Nanobody design against a bacterial Immunity protein 63 domain

An aspartate on one of the target's helices stands out at this site, meeting both a tryptophan and an arginine of the starting nanobody. The target is a bacterial Immunity protein 63 domain-containing protein, possibly a single domain of it. All structures and binding effects here are computed and would need testing at the bench.

Target sequence: MIIKLKNKIESEVAKIGNLKLDEFGIYFSEQPSYYPEGISVIEDGNGRYNLVFTERGEITSEIPKLDDNEVTYQILKIIIKNISSHNIDEKDVDLIDNLIKNNEFEKVSQLVEKVQENRYRYEKELFEKISPLYTSWYEREHS

Starting nanobody: QVQLQESGGGLVQAGGSLRLSCAASGNTSNSILYGWYRQAPGKEREFVAAIWVGGRTLYADSVKGRFTISRDNAKNTVYLQMNSLKPEDTAVYYCASNPVQYWGQGTQVTVSS

Computed backbone of the complex, before any changes:
Amino acid sequence: MIIKLKNKIESEVAKIGNLKLDEFGIYFSEQPSYYPEGISVIEDGNGRYNLVFTERGEITSEIPKLDDNEVTYQILKIIIKNISSHNIDEKDVDLIDNLIKNNEFEKVSQLVEKVQENRYRYEKELFEKISPLYTSWYEREHS
Amino acid sequence: QVQLQESGGGLVQAGGSLRLSCAASGNTSNSILYGWYRQAPGKEREFVAAIWVGGRTLYADSVKGRFTISRDNAKNTVYLQMNSLKPEDTAVYYCASNPVQYWGQGTQVTVSS
Repeated sequence: MIIKLKNKIESEVAKIGNLKLDEFGIYFSEQPSYYPEGISVIEDGNGRYNLVFTERGEITSEIPKLDDNEVTYQILKIIIKNISSHNIDEKDVDLIDNLIKNNEFEKVSQLVEKVQENRYRYEKELFEKISPLYTSWYEREHS
Repeated sequence: QVQLQESGGGLVQAGGSLRLSCAASGNTSNSILYGWYRQAPGKEREFVAAIWVGGRTLYADSVKGRFTISRDNAKNTVYLQMNSLKPEDTAVYYCASNPVQYWGQGTQVTVSS
């Protein structure tokens, strides 16, 4: 039942903040239809779910045949990645932007690696507030 | 670990428009910054535009107001909308992730007068 899934995911997201799924462009549909822009969670009729990604009414990607935990993990990852994308230190952004304009590519590479590791640490902390299961899945994907 | 595939290049008359696409695949979870660079015959590769995963953009002065970089978060695809094209925009355009960590093969843009 897709309503039970939506409620489960909202409960998990609440552990990391007062967040609305539709503000991340994530929508739930009981019908074999999808929103023209964003991410649609669609029940497949076999007790599993498909994630359908759309832009301007066209499907751009799809993750099929997900069970409850798998689809929950994918949605949490999308949200956590979005949050962490806006948590990158502005001083690092300014420094890297300046180095890019000056063609300092070796220094860019070094600082990007630092930013990548800091971002991973922050994302892992967010997963840890939710579930050891999803944290371990994220760790395996990162390694 | 990250594969980048450019598309959308071609021949266009001056004043025209093109939209380049860069599809990123593989282990993209660590990507934080995407960029477009270009190289004309006999010239060094030069920065065009960049976009951070948080949405902040950066442009070379020569393209500000004419080009727009954008990114689809869900499908790991970066776009370069190029408007008001000039013959001096003629180059091979390269997509890069974490701007020098991974590169695409390039797509030719030719702007005729």

Numbering is sequential along each chain, with no antibody scheme. Mutations are always in the nanobody, and each design is compared with the parent sequence, the best one up to that point.

Design 1. The mutation is tryptophan 52 to aspartate, in CDR2. The tryptophan rests against target Ile88, Val93 and Ile96 and hydrogen-bonds to Asp97. Predicted affinity decreases sharply, and the parent sequence stays. No reliable bound structure emerges. Aspartate probably covers too little of the hydrophobic patch and puts negative charge beside the target's Asp97.

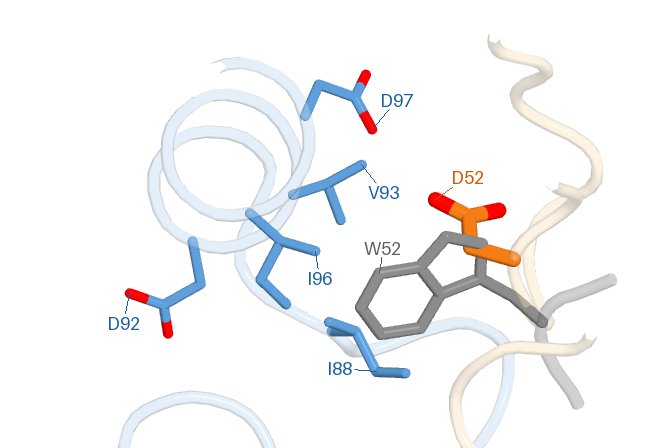
Tryptophan 52 to aspartate near target Ile88, Val93, Ile96 and Asp97, with the old side chain gray, the new one orange and target residues blue. Each close-up shows one of several predicted models, with close polar atoms joined by dashes; the text counts only contacts that most of the models share.

Design 2. Serine 31 to asparagine, tyrosine 59 to phenylalanine and proline 99 to leucine come together. Ser31 and Tyr59 only graze target Arg119 and Lys101, respectively, while Pro99 in CDR3 lies against Val108. Predicted affinity is essentially unchanged, so none is kept. Leu99 also reaches target Ile100 and the nanobody's Val53 meets Arg119, but the added packing brings no net benefit.

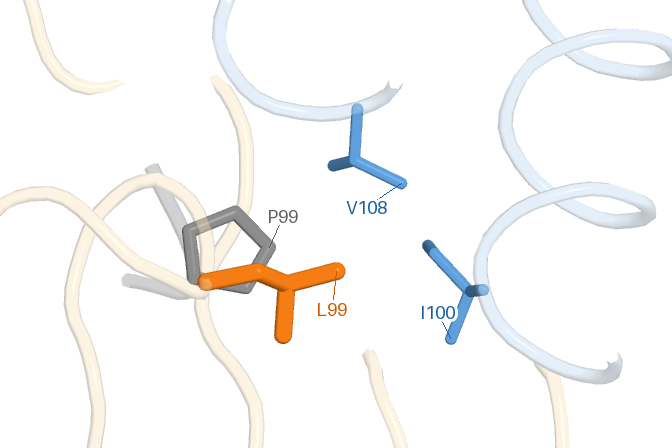
Proline 99 to leucine, with target Ile100 and Val108.

Design 3. In CDR1 the mutation is asparagine 30 to glycine, at a residue whose backbone hydrogen-bonds to target Gln116. The modelled interaction holds steady, and the parent sequence is retained. Glycine makes the same bond, which needs no side chain.

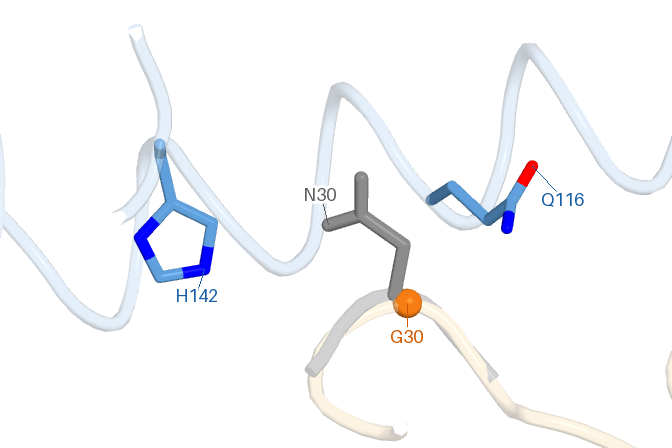
Asparagine 30 to glycine, with target Gln116 and His142.

Design 4. This design combines isoleucine 32 to leucine with proline 99 to valine. Ile32 in CDR1 contacts target Val112, Val115 and Gln116, and Pro99 contacts Val108. Little effect on affinity is expected, and the pair is dropped. Leu32 lets go of target Val112, while Val99 adds Ile100 and Phe105. These hydrophobic exchanges may offset each other, or each may matter little.

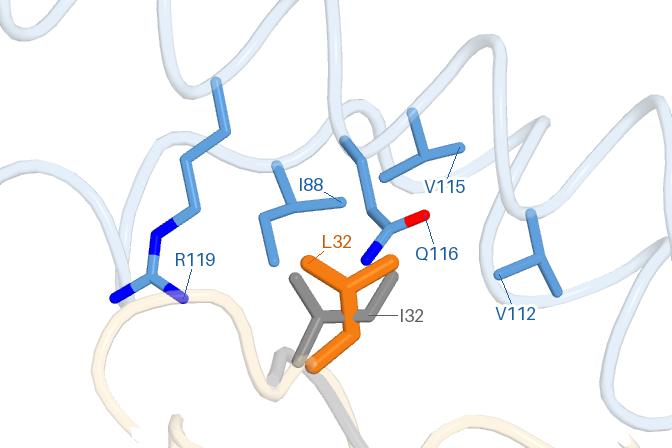
Isoleucine 32 to leucine, with target Val112, Val115, Gln116 and Arg119.

Design 5. Asparagine 30 to arginine puts a long, positive side chain on the residue that bonds to target Gln116 through its backbone. Predicted affinity stays about level, leaving the parent sequence in place. Arginine keeps that bond and adds a salt bridge to target Glu117 and a hydrogen bond to His142. Shedding water and immobilizing the side chain may cost as much as these contacts return.

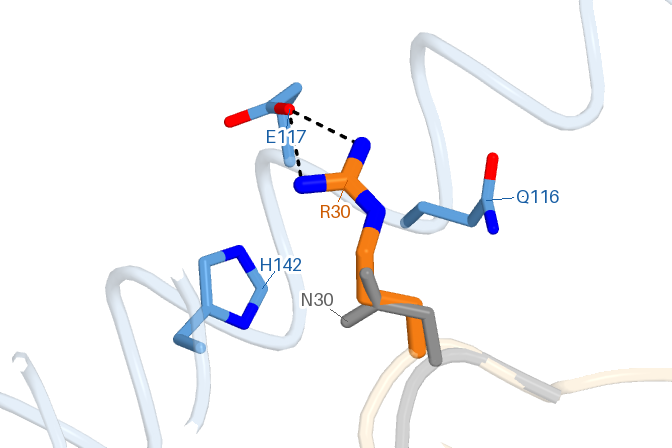
Asparagine 30 to arginine, with target Gln116, Glu117 and His142.

Design 6. Leucine 33 to phenylalanine enlarges a CDR1 residue that just brushes target Ile96 and Ile100. The modelled interface deteriorates, and leucine stays. The ring does pack against target Ile100, so the contacts alone do not explain the loss; it may crowd neighboring residues.

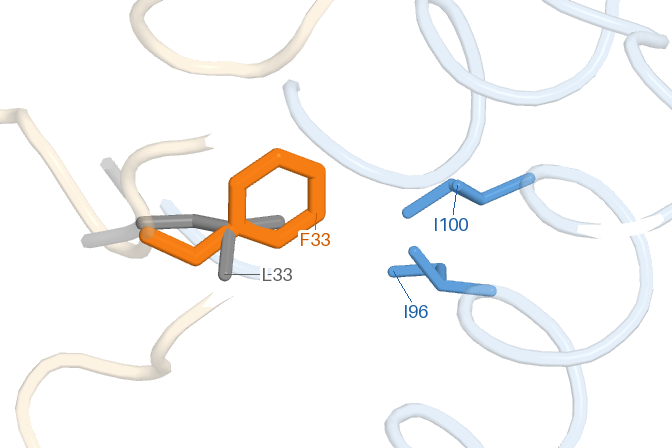
Leucine 33 to phenylalanine, with target Ile96 and Ile100.

Design 7. The mutation is valine 53 to threonine, where the CDR2 valine leans on target Ser85. This is expected to reduce affinity and is not adopted. Threonine makes only glancing contact with target Ser85 and Arg119. The two side chains have similar shapes, which suggests that a methyl group suits this spot better than a hydroxyl.

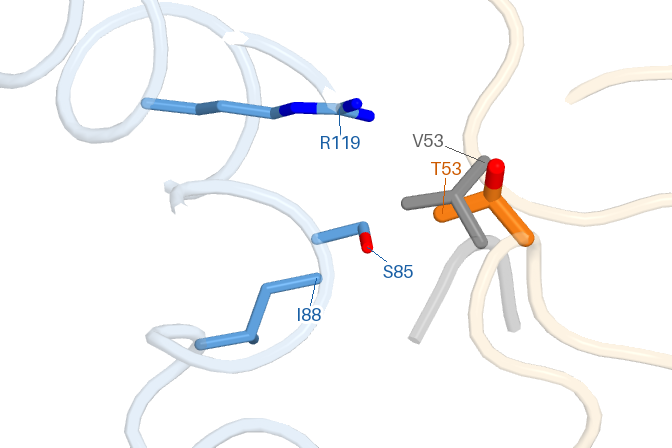
Valine 53 to threonine, with target Ser85, Ile88 and Arg119.

Design 8. Isoleucine 32 to arginine is paired with asparagine 98 to aspartate. Both original residues touch target Val112, and Ile32 also meets Val115 and Gln116. Predicted affinity is far lower, so the parent sequence stands. The complex cannot be modelled with confidence. Burying charge against the target's valines is a plausible cause, though either mutation could be responsible.

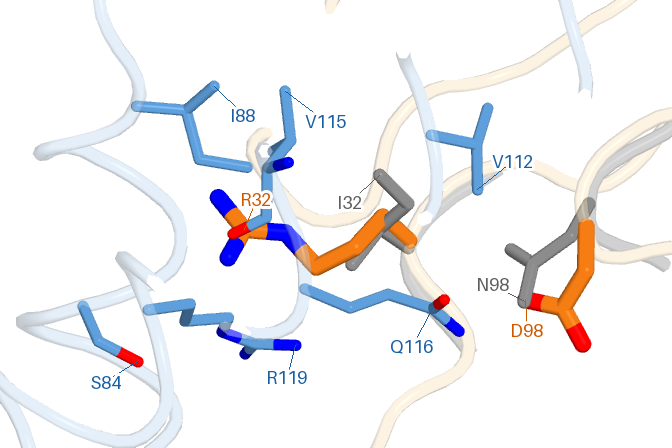
Isoleucine 32 to arginine and asparagine 98 to aspartate, laid onto the parent's pose near target Val112, Val115, Gln116 and Arg119.

Design 9. Isoleucine 32 to valine trims a carbon from the side chain facing target Val112, Val115 and Gln116. The modelled interaction gets stronger, and this becomes the parent sequence. Valine keeps target Val115 and Gln116 but loses Val112. Leucine did likewise in design 4 without a gain, so the contacts offer no explanation. A smaller branched residue may simply let the loop settle more comfortably.

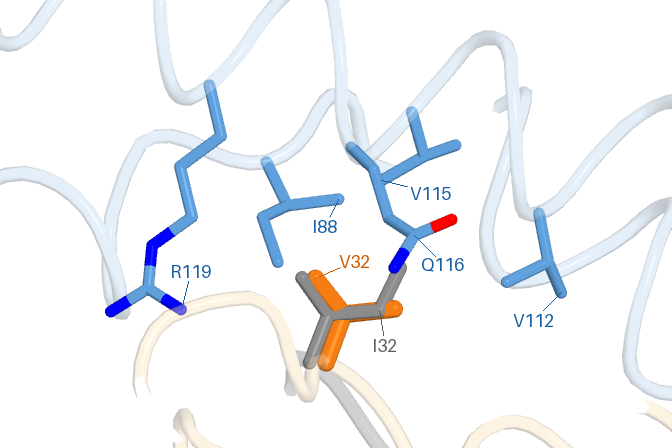
Isoleucine 32 to valine, with target Val112, Val115, Gln116 and Arg119.

Design 10. The mutations are asparagine 30 to glutamine, leucine 33 to valine and valine 100 to proline. In the parent, Asn30 bonds to target Gln116, Leu33 skims Ile96 and Ile100, and Val100 sits against Phe105 and Ser109. Predicted affinity decreases, and all are discarded. Pro100 keeps target Phe105 but loses Ser109. Elsewhere, the nanobody's Trp52, Lys75 and Gln101 lose contacts with target Ile88, Glu55 and Gln116, respectively. The fit seems to loosen broadly, with no single mutation identifiable as the cause.

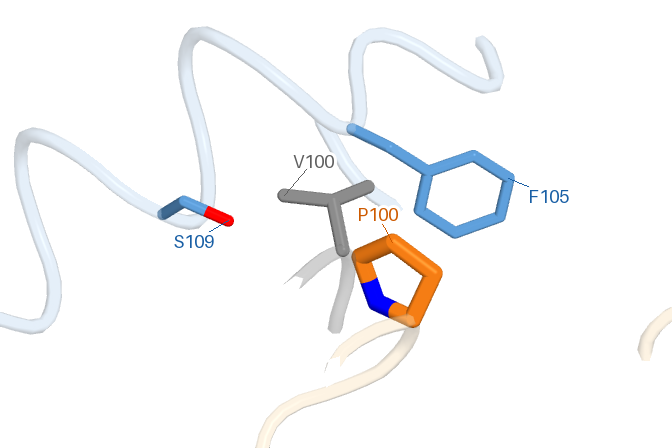
Valine 100 to proline, with target Phe105 and Ser109.

Design 11. Asparagine 30 to glycine returns, now alongside Val32, with Asn30 still bonded to target Gln116. The modelled interaction gets weaker, so asparagine stays. The backbone bond survives, but a salt bridge from framework Lys75 to target Glu55 disappears. Given the neutral result in design 3, the effect appears to depend on context, perhaps through a small shift in pose.

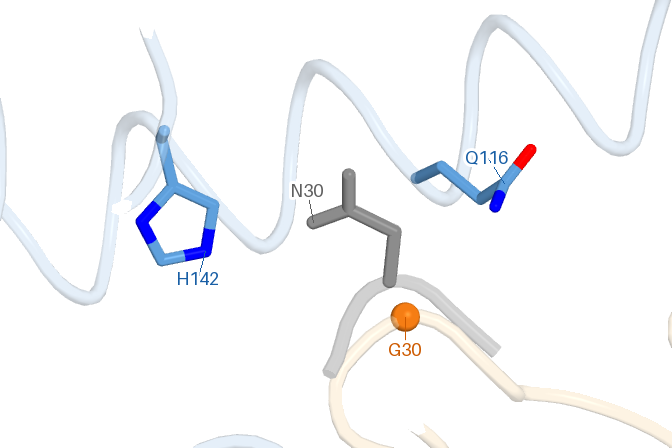
Asparagine 30 to glycine in the Val32 background, with target Gln116 and His142.

Design 12. This design carries serine 29 to leucine, serine 31 to threonine and glycine 54 to serine. The backbones of Ser29 and Ser31 hydrogen-bond to target Lys81 and Arg119, respectively, and Gly54 lightly touches Ser85 and His86. The modelled interface improves, and all three enter the parent sequence. Both backbone bonds remain, Ser54 stays peripheral, and Leu29 now nestles against target Lys81, Tyr138 and Glu141. That packing is a plausible source of the gain, although leucine is never tested alone.

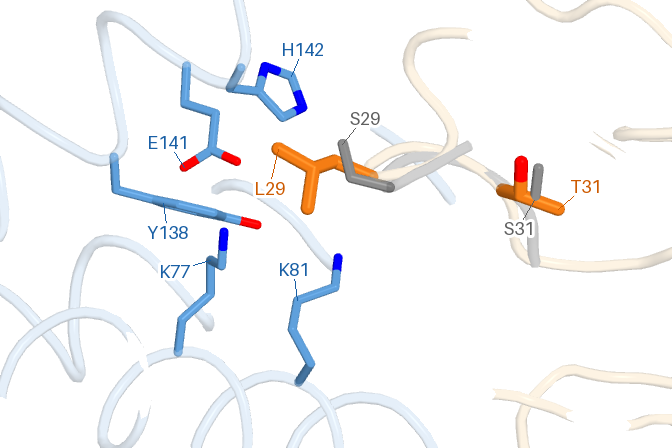
Serine 29 to leucine and serine 31 to threonine, with target Lys77, Lys81, Tyr138, Glu141 and His142.

Design 13. Tryptophan 52 to tyrosine accompanies serine 54 to proline. Trp52 covers target Ile88, Val93 and Ile96 and bonds to Asp97, while Ser54 grazes Ser85 and His86. Predicted affinity is much lower, and neither is carried forward. Tyrosine still bonds to target Asp97 but misses Ile88, and Pro54 presses on Ser85. CDR1 contacts rearrange, and framework Asp61 loses its salt bridge to target Lys101. The smaller ring may fill the patch less well, or proline may distort the loop.

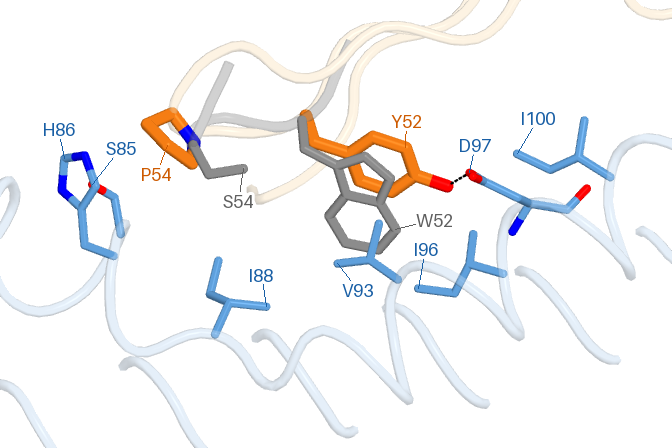
Tryptophan 52 to tyrosine and serine 54 to proline, with target Ser85, Ile88, Val93, Ile96 and Asp97.

Design 14. Asparagine 30 to leucine, at the backbone link to target Gln116, joins tryptophan 52 to valine, at the patch around Ile96 and Asp97. The pair is expected to reduce affinity greatly, and the parent sequence remains. Leu30 gains packing with target Gln116 and His142, but Val52 reaches only Val93. The nanobody's Leu58 parts from target Ile100 and Lys101, and its Asp61 salt bridge breaks. In light of designs 1 and 13, losing the tryptophan is the likelier cause.

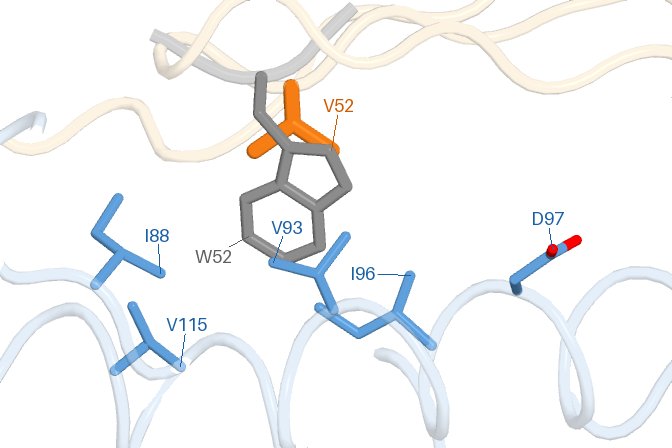
Tryptophan 52 to valine, with target Ile88, Val93, Ile96 and Asp97.

Design 15. In CDR3 the mutations are valine 100 to threonine and glutamine 101 to glutamate. Val100 rests on target Phe105, and Gln101 skims Ser109 and Glu113. Predicted affinity increases, and both are kept. Thr100 holds on to target Phe105, Glu101 just brushes Gln116, and the nanobody's Leu29 gains contact with His142. These small shifts do not clearly account for the gain or show which mutation supplies it.

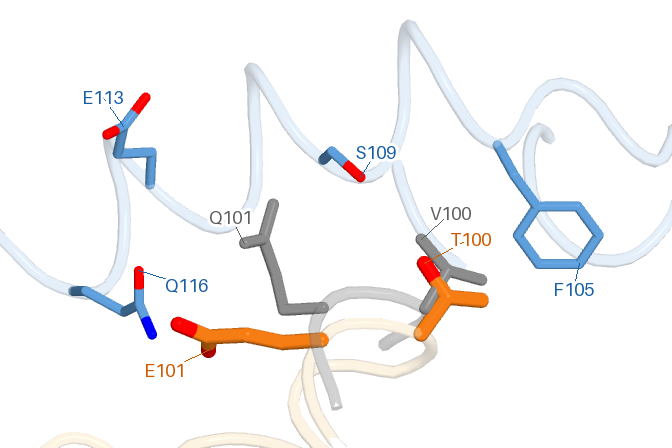
Valine 100 to threonine and glutamine 101 to glutamate, with target Phe105, Ser109, Glu113 and Gln116.

Design 15 is the best overall, with a confidently modelled interface and a predicted affinity far higher than at the start. It carries Leu29, Thr31, Val32, Ser54, Thr100 and Glu101.

Final nanobody: QVQLQESGGGLVQAGGSLRLSCAASGNTLNTVLYGWYRQAPGKEREFVAAIWVSGRTLYADSVKGRFTISRDNAKNTVYLQMNSLKPEDTAVYYCASNPTEYWGQGTQVTVSS

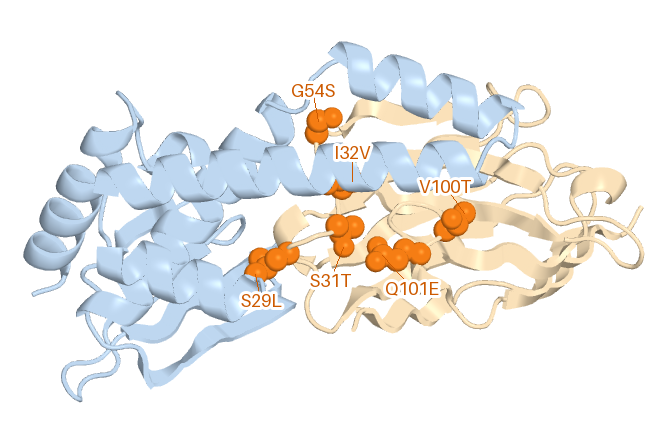
The final complex, with the target pale blue, the nanobody pale orange and the side chains that differ from the start as orange spheres.

The predictions favor tryptophan at nanobody position 52, covering target Val93 and Ile96 and bonding to Asp97. Around it, Arg56 pairs with target Asp94 and Asp97, Leu58 lies against Ile100 and Lys101, and Asp61 pairs with Lys101, though these three are never varied. Valine is favored at position 32, against target Val115 and Gln116, and over threonine at position 53. In CDR1, the backbone at positions 29 to 31 bonds to target Lys81, Gln116 and Arg119, and the best design places leucine at 29 against Tyr138. Framework Tyr37 and a compact residue at position 100 cover target Phe105.

The predictions argue against replacing Trp52, putting phenylalanine at position 33, or introducing charges at 32 and 98 together. Extra contacts from positions 30 and 99 bring no predicted gain in the combinations tried.